Our target is an anti-sigma regulatory factor from Orenia, a Ser/Thr protein kinase, and the sequence we use may cover just one domain of it.

The target sequence is: MTSLKLPATMKNLDSMISYVLDKAKKFNLCDKKLLYKLRLVCEEVLVNIINYAYQDLNEVGYVEIACDIDTKDKKITLKFIDEGIAFNMLDYEDPDLTLPLSERKAGGLGIYIIKTIMDKIEYHREDGKNTLILIKSIANFIE

The site is mostly helical. A positive patch, Lys33 and Lys37, sits beside Tyr36 and Leu40, with a negative patch, Glu43 and Glu44, further along. Nearby are Leu109, Ile113, Thr116 and Ile117, and a loop carrying Leu97 and Arg104.

We start from a three-helix minibinder of 80 residues: MRRRRREREREEERLYRKYRPEFIELVRERWGGRLSPETRRRMLRKYKLAFFVLLDEAGDLDLAREVADLASLLTIERFQ

All structures and effects described here come from a computer model and may not reflect real binding. Each step makes one or more replacements in the best design so far, which we call the template.

## Step 1: E12H

We begin in the binder's first helix, where Glu12 forms a salt bridge with the target's Lys33. With E12H, predicted affinity falls sharply, so the template stays. His12 only grazes Lys33, and although the binder's Glu9 now lies against that lysine, it does not compensate. Histidine is mostly neutral, so the likely cost is the lost charge pairing.

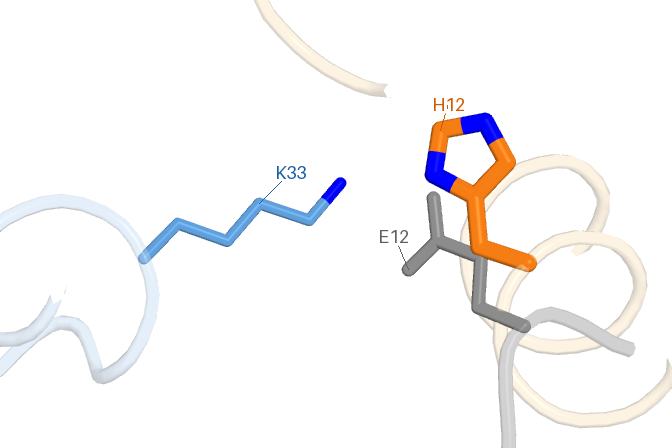
E12H beside the target's Lys33, with the old side chain in gray, the new one in orange and target residues in blue. Dashes in these pictures mark polar contacts in a single prediction; a bond that most other predictions lack is treated as absent in the text.

## Step 2: L49I + L70E

The binder's Leu49, in the second helix, rests against the target's Tyr36, Arg39 and Leu40, while Leu70, in the third, touches Leu101 and Leu109. Together, L49I + L70E are predicted to improve binding, and both enter the template.

Ile49 keeps Tyr36 and Arg39 but lets go of Leu40. Glu70 leaves Leu109, stays against Leu101 and forms a salt bridge with the target's Arg104. Elsewhere, the binder's Arg78 gains a bridge to Glu43, while Arg45 loses its bridge to Asp14. The new charge pairs may help, but we cannot credit either replacement alone.

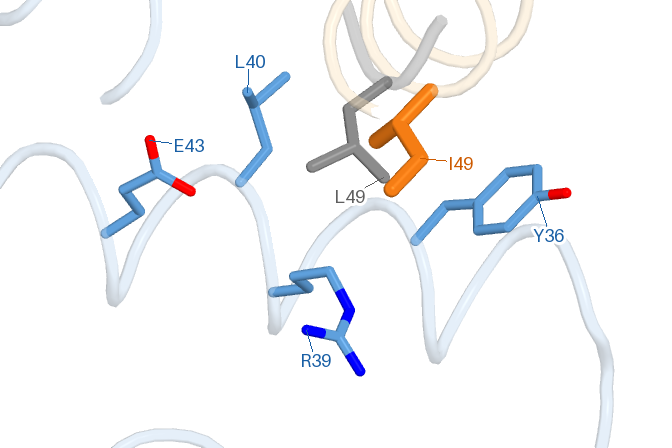
L49I with the target's Tyr36, Arg39, Leu40 and Glu43.

## Step 3: E9D

Next, E9D shortens an acid in the first helix that only brushes the target's Lys33. Predicted affinity is essentially unchanged, and we keep Glu9. Asp9 does form a salt bridge with Lys33, but that lysine already pairs with the binder's Glu12 and Asp56, so another partner may add little.

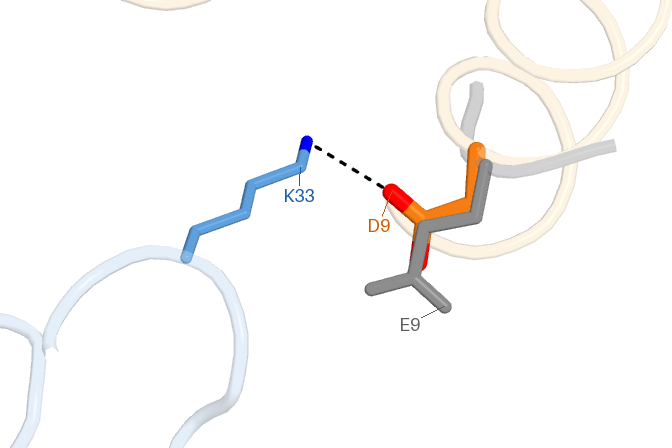
E9D with the target's Lys33.

## Step 4: E12Y

E12Y puts an aromatic ring in place of the binder's Glu12, the partner of the target's Lys33. The predicted effect is strongly negative, and the replacement is dropped. Tyr12 finds no lasting contact, and the binder's Phe52 slips off Tyr36. Glu9 picks up a salt bridge to Lys33 without rescuing the design. Taken with the histidine result, this suggests that the negative charge matters at position 12 specifically.

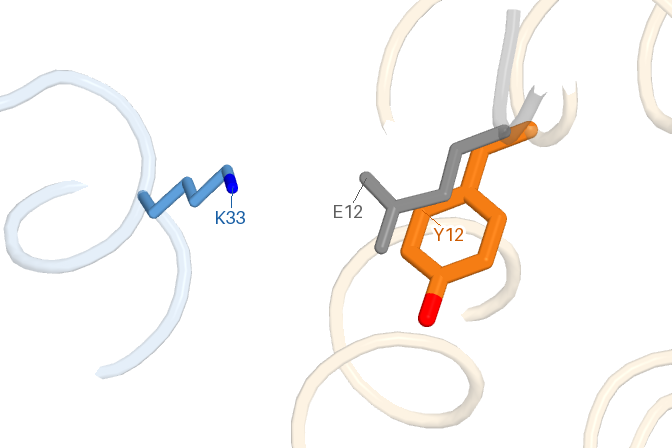
E12Y with the target's Lys33.

## Step 5: D56N

In the second helix, the binder's Asp56 forms salt bridges with the target's Lys33 and Lys37. D56N keeps its shape and removes its charge. Predicted affinity decreases steeply, so Asp56 remains. Asn56 manages only a hydrogen bond to Lys37, and the binder's Phe52 and Glu57 lose touch with Tyr36 and Ile117, respectively. A neutral amide is apparently a poor substitute for an acid between these lysines.

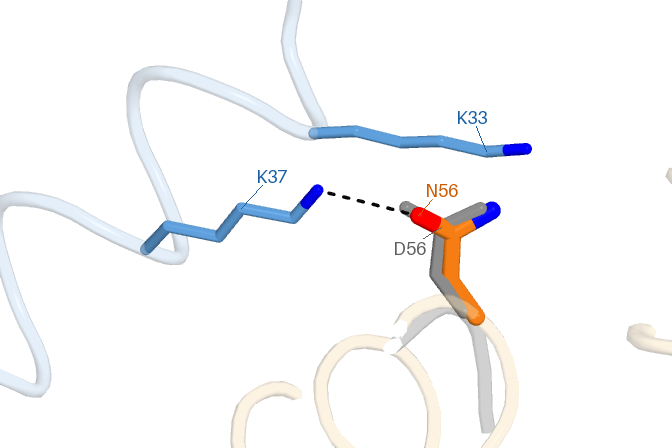
D56N with the target's Lys33 and Lys37.

## Step 6: K46F

Now we cross to the negative patch, where the binder's Lys46 lies against the target's Leu40 and pairs with Glu43 and Glu44. K46F is predicted to impair binding severely and is set aside. Phe46 touches those same residues, and the binder's Ile49 and Ala50 also reach Leu40. But the lysine's salt bridges are gone, as is the one from Arg78 to Glu43. Extra packing probably cannot repay the cost of covering acids with a nonpolar ring.

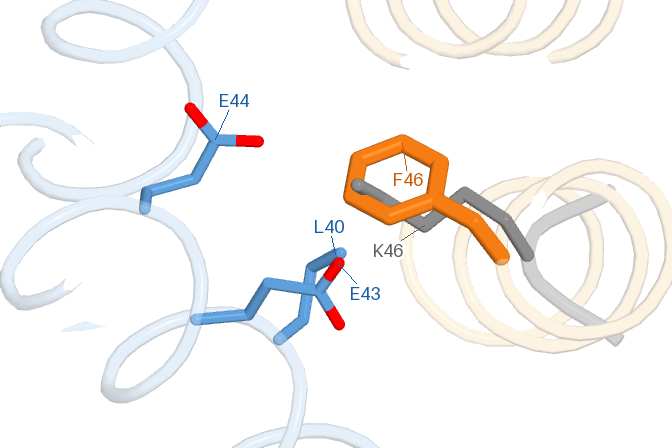
K46F with the target's Leu40, Glu43 and Glu44.

## Step 7: E12Y + V53R

Here E12Y, at the binder's partner for Lys33, comes with V53R. The binder's Val53 nestles among the target's Tyr36, Lys37, Leu40 and Ile117. Predicted affinity falls a long way, and neither replacement is kept. The model cannot place this variant reliably, so we have no new contacts to read. A long, positive arginine plausibly fits badly in a largely hydrophobic spot beside Lys37, but E12Y is already damaging alone, so the arginine's share is unknown.

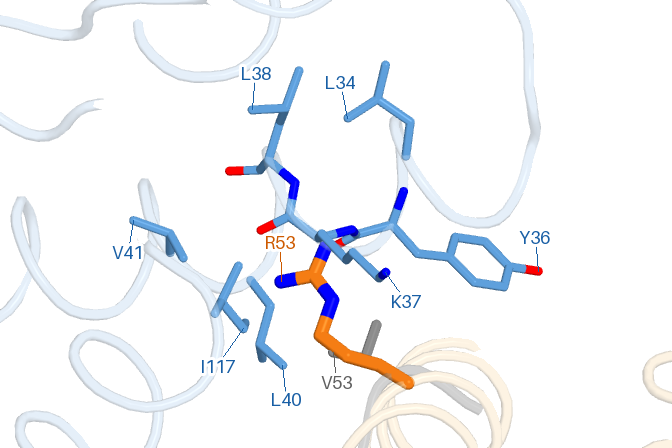
V53R, with the variant overlaid on the earlier design's pose, among target residues including Tyr36, Lys37, Leu40 and Ile117.

## Step 8: A58L

The binder's Ala58, in the second helix, makes no consistent contact with the target. With A58L, predicted affinity increases, and this variant becomes the template. Leu58 reaches the target's Thr116, while the binder's Lys46 shifts its packing from Leu40 to Glu43. The longer side chain probably covers surface that alanine cannot reach, at no cost to the charge pairs at the lysine patch.

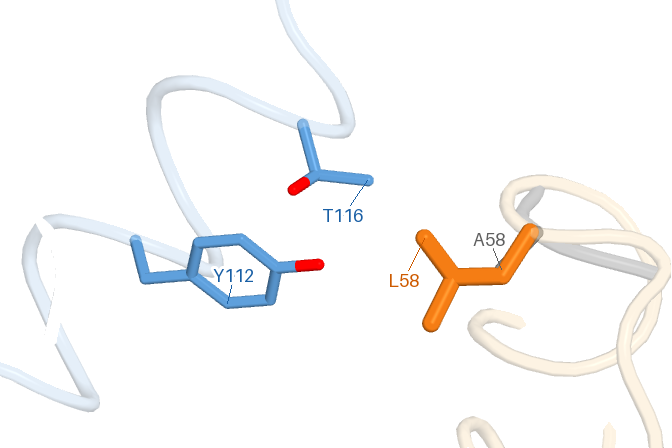
A58L with the target's Tyr112 and Thr116.

## Step 9: R5Y + F79N

R5Y + F79N alters both ends of the binder. Arg5 pairs with the target's Asp31, and Phe79 sits against Met10 and Leu13. The predicted effect is negative, so the template stands. Tyr5 makes no lasting contact, and Asn79 keeps only Met10. The binder's Arg78 also loses its bridges to Glu43 and Glu44, and Lys46 its bridge to Glu43. Removing the ring may loosen this end of the third helix, though the two replacements are not separated here.

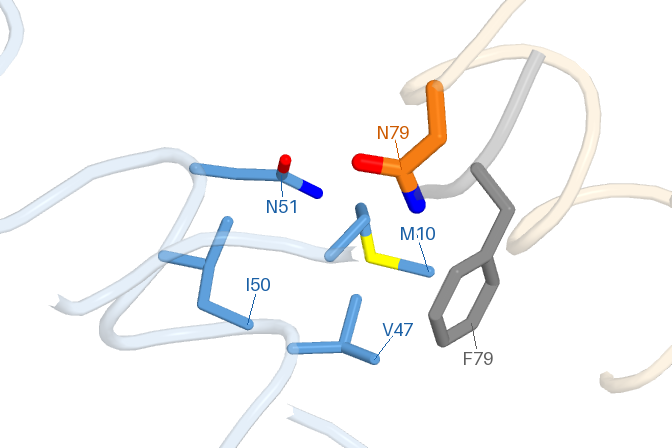
F79N, with the old binder overlaid on the new pose, beside the target's Met10, Val47, Ile50 and Asn51.

## Step 10: E57L + E70W

The binder's Glu57 lies against the target's Lys37, Thr116 and Ile117 and forms salt bridges with Lys37 and Lys136. Glu70, in the current template, touches Leu101. When we make E57L + E70W, predicted affinity decreases, and both are discarded. Leu57 preserves the packing but cannot pair with the lysines, and Trp70 trades Leu101 for Leu109. The binder's Leu58 and Val67 come away from Thr116 and Ile113. The lost charge at 57 is a plausible cause, but the bulky tryptophan may contribute.

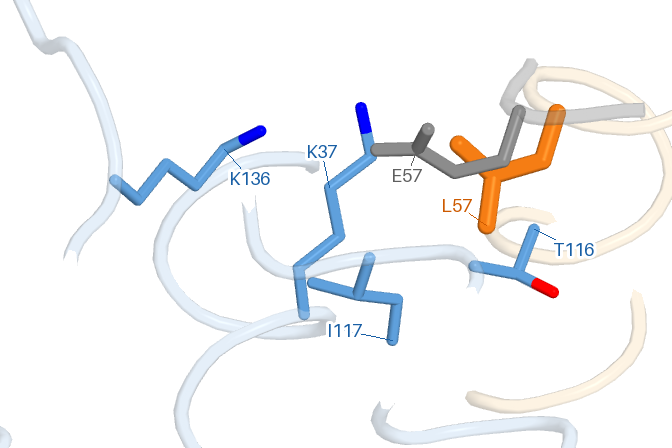
E57L with the target's Lys37, Thr116, Ile117 and Lys136.

## Step 11: E25A + E66A

E25A + E66A trims two of the binder's acids. Glu25, in the first helix, has no regular partner, and Glu66, in the third, only skims the target's Leu99 and Arg104. The predicted effect is neutral, leaving the template as it is. Neither alanine engages the target, and there was probably little here to lose.

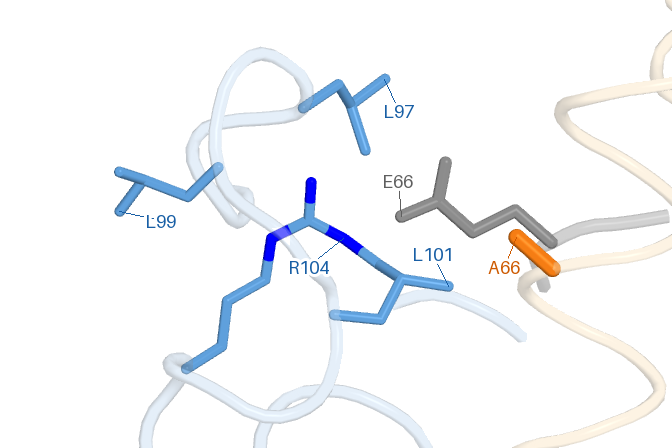
E66A with the target's Leu97, Leu99, Leu101 and Arg104.

## Step 12: R5K + L63I

In R5K + L63I, the binder gives up Arg5, which pairs with the target's Asp31, and Leu63, which touches Leu97. Predicted affinity holds about level, and we keep the originals. Ile63 still meets Leu97, while Lys5 loses the salt bridge. That bridge therefore looks dispensable, which hints that F79N is the costlier replacement in step 9.

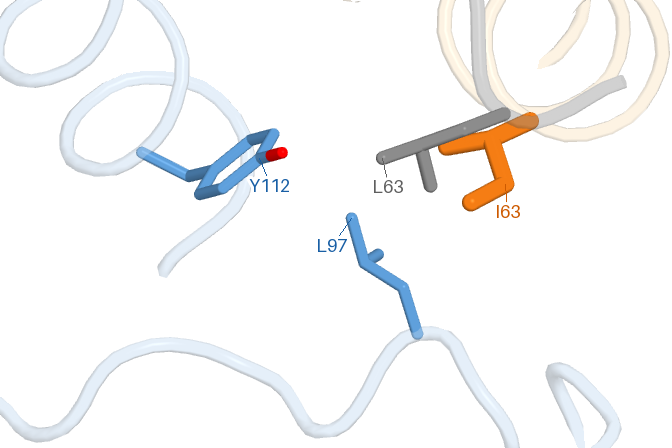
L63I with the target's Leu97 and Tyr112.

## Step 13: D56E

We return to the binder's Asp56, between the target's Lys33 and Lys37, and lengthen it with D56E. Predicted affinity hardly moves, so aspartate stays. Glu56 still forms salt bridges with these lysines, although the binder's Leu58 loses Thr116. Compare this with asparagine: charge seems to matter much more than length, perhaps because flexible lysines can adjust to either acid.

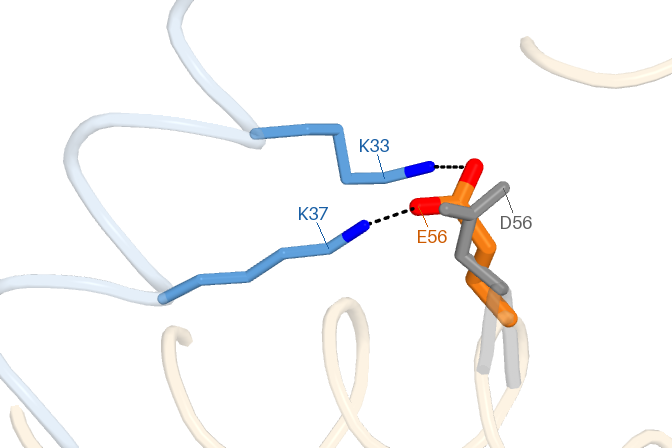
D56E with the target's Lys33 and Lys37.

## Step 14: R30W

R30W places a large ring in the binder's first helix, where Arg30 has no stable contact with the target. There is no appreciable predicted effect, and the template is retained. Trp30 only grazes the target's Leu101, probably burying too little surface to matter. The binder's Glu70 regains its bridge to Arg104 without a clear benefit, which cautions us against crediting that bridge in step 2.

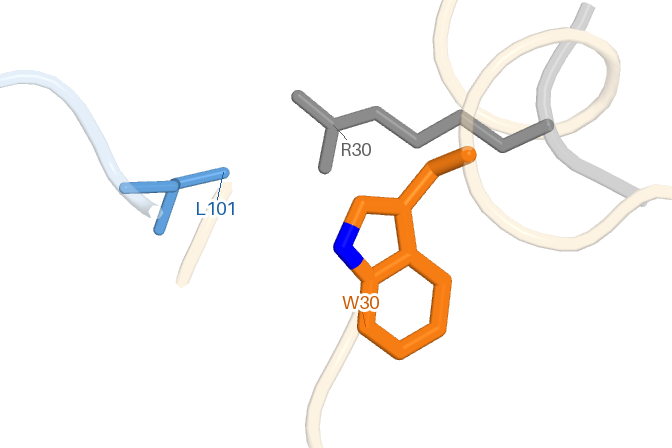
R30W with the target's Leu101.

## Step 15: E57Q + R78M

The binder's Glu57 pairs with the target's Lys37 and Lys136, while Arg78 pairs with Glu43 and Glu44 and touches Val47. E57Q + R78M neutralizes both. This is predicted to impair binding, so neither is carried forward.

Gln57 keeps its packing and makes hydrogen bonds to Lys37 and the backbone of Thr116. Met78 rests against Val47 and Asn51. These neutral contacts apparently fail to make up for the lost salt bridges, though we cannot say which position costs more.

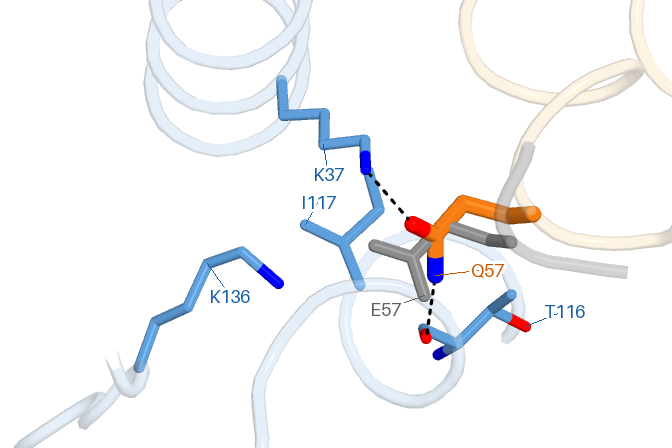
E57Q with the target's Lys37, Thr116, Ile117 and Lys136.

## Step 16: A71G

In the third helix, the binder's Ala71 makes only glancing contact with the target's Leu109 and Ile113. A71G leaves predicted affinity about where it is, and alanine stays. Gly71 still brushes Leu109, suggesting that the methyl group contributes little to the interface.

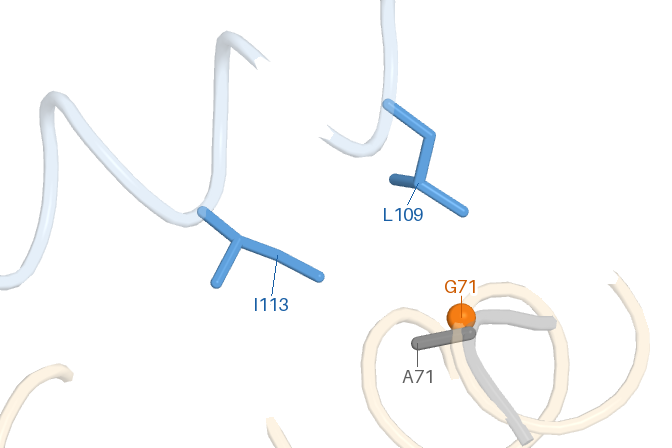
A71G with the target's Leu109 and Ile113.

## Step 17: F52Y + A71G

F52Y adds a hydroxyl to the binder's Phe52, which leans on the target's Tyr36, and it comes with A71G near Leu109 and Ile113. The predicted effect is negligible, and the template is unchanged. Tyr52 holds the contact with Tyr36, and Gly71 again skims Leu109. Since A71G alone is neutral, either ring seems to serve at position 52.

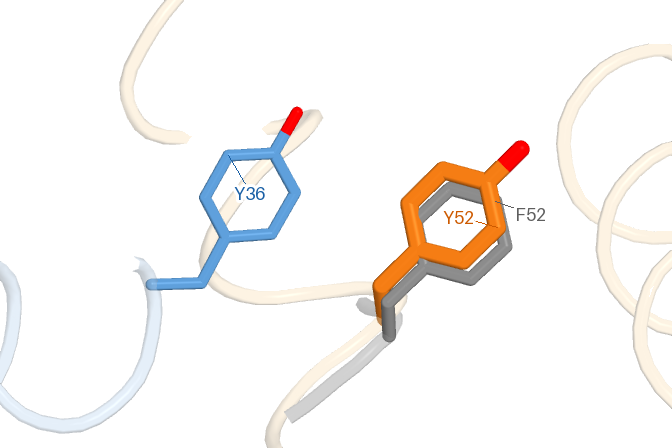
F52Y with the target's Tyr36.

## What this target wants

The best design overall is the template from step 8, carrying L49I + A58L + L70E. Its predicted affinity is far higher than that of the starting design, and its interface is modelled with confidence.

The final sequence is: MRRRRREREREEERLYRKYRPEFIELVRERWGGRLSPETRRRMLRKYKIAFFVLLDELGDLDLAREVADEASLLTIERFQ

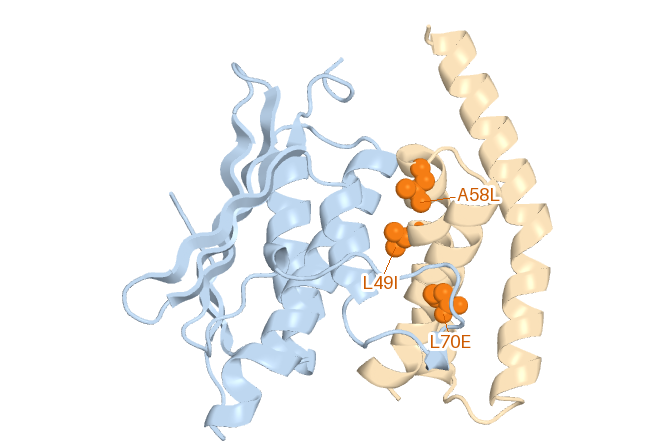
The whole final complex, with the target in pale blue, the binder in pale orange and side chains that differ from the start as orange spheres.

Above all, the predictions favor matching the target's charged patches. Facing Lys33 and Lys37, they favor glutamate at binder position 12 and either acid at 56. Facing Glu43 and Glu44, they favor lysine at 46. Glu57 and Arg78 also look worth keeping, although each is only tested alongside another replacement.

Between and around these patches, the favored design uses hydrophobic side chains: isoleucine at 49 and an aromatic ring at 52 against the target's Tyr36, a compact valine at 53, leucine at 58 reaching Thr116, and probably phenylalanine at 79 against Met10 and Leu13. Glutamate at 70 belongs to this design too, though its own contribution is unresolved. Binder positions 5, 9, 25, 30, 63, 66 and 71 tolerate at least one alternative with little predicted effect.

What the predictions tell us to avoid is trading the central salt bridges for neutral side chains, even ones that pack well or make hydrogen bonds. They favor keeping those charges and adding hydrophobic contact where a small side chain falls short of the target.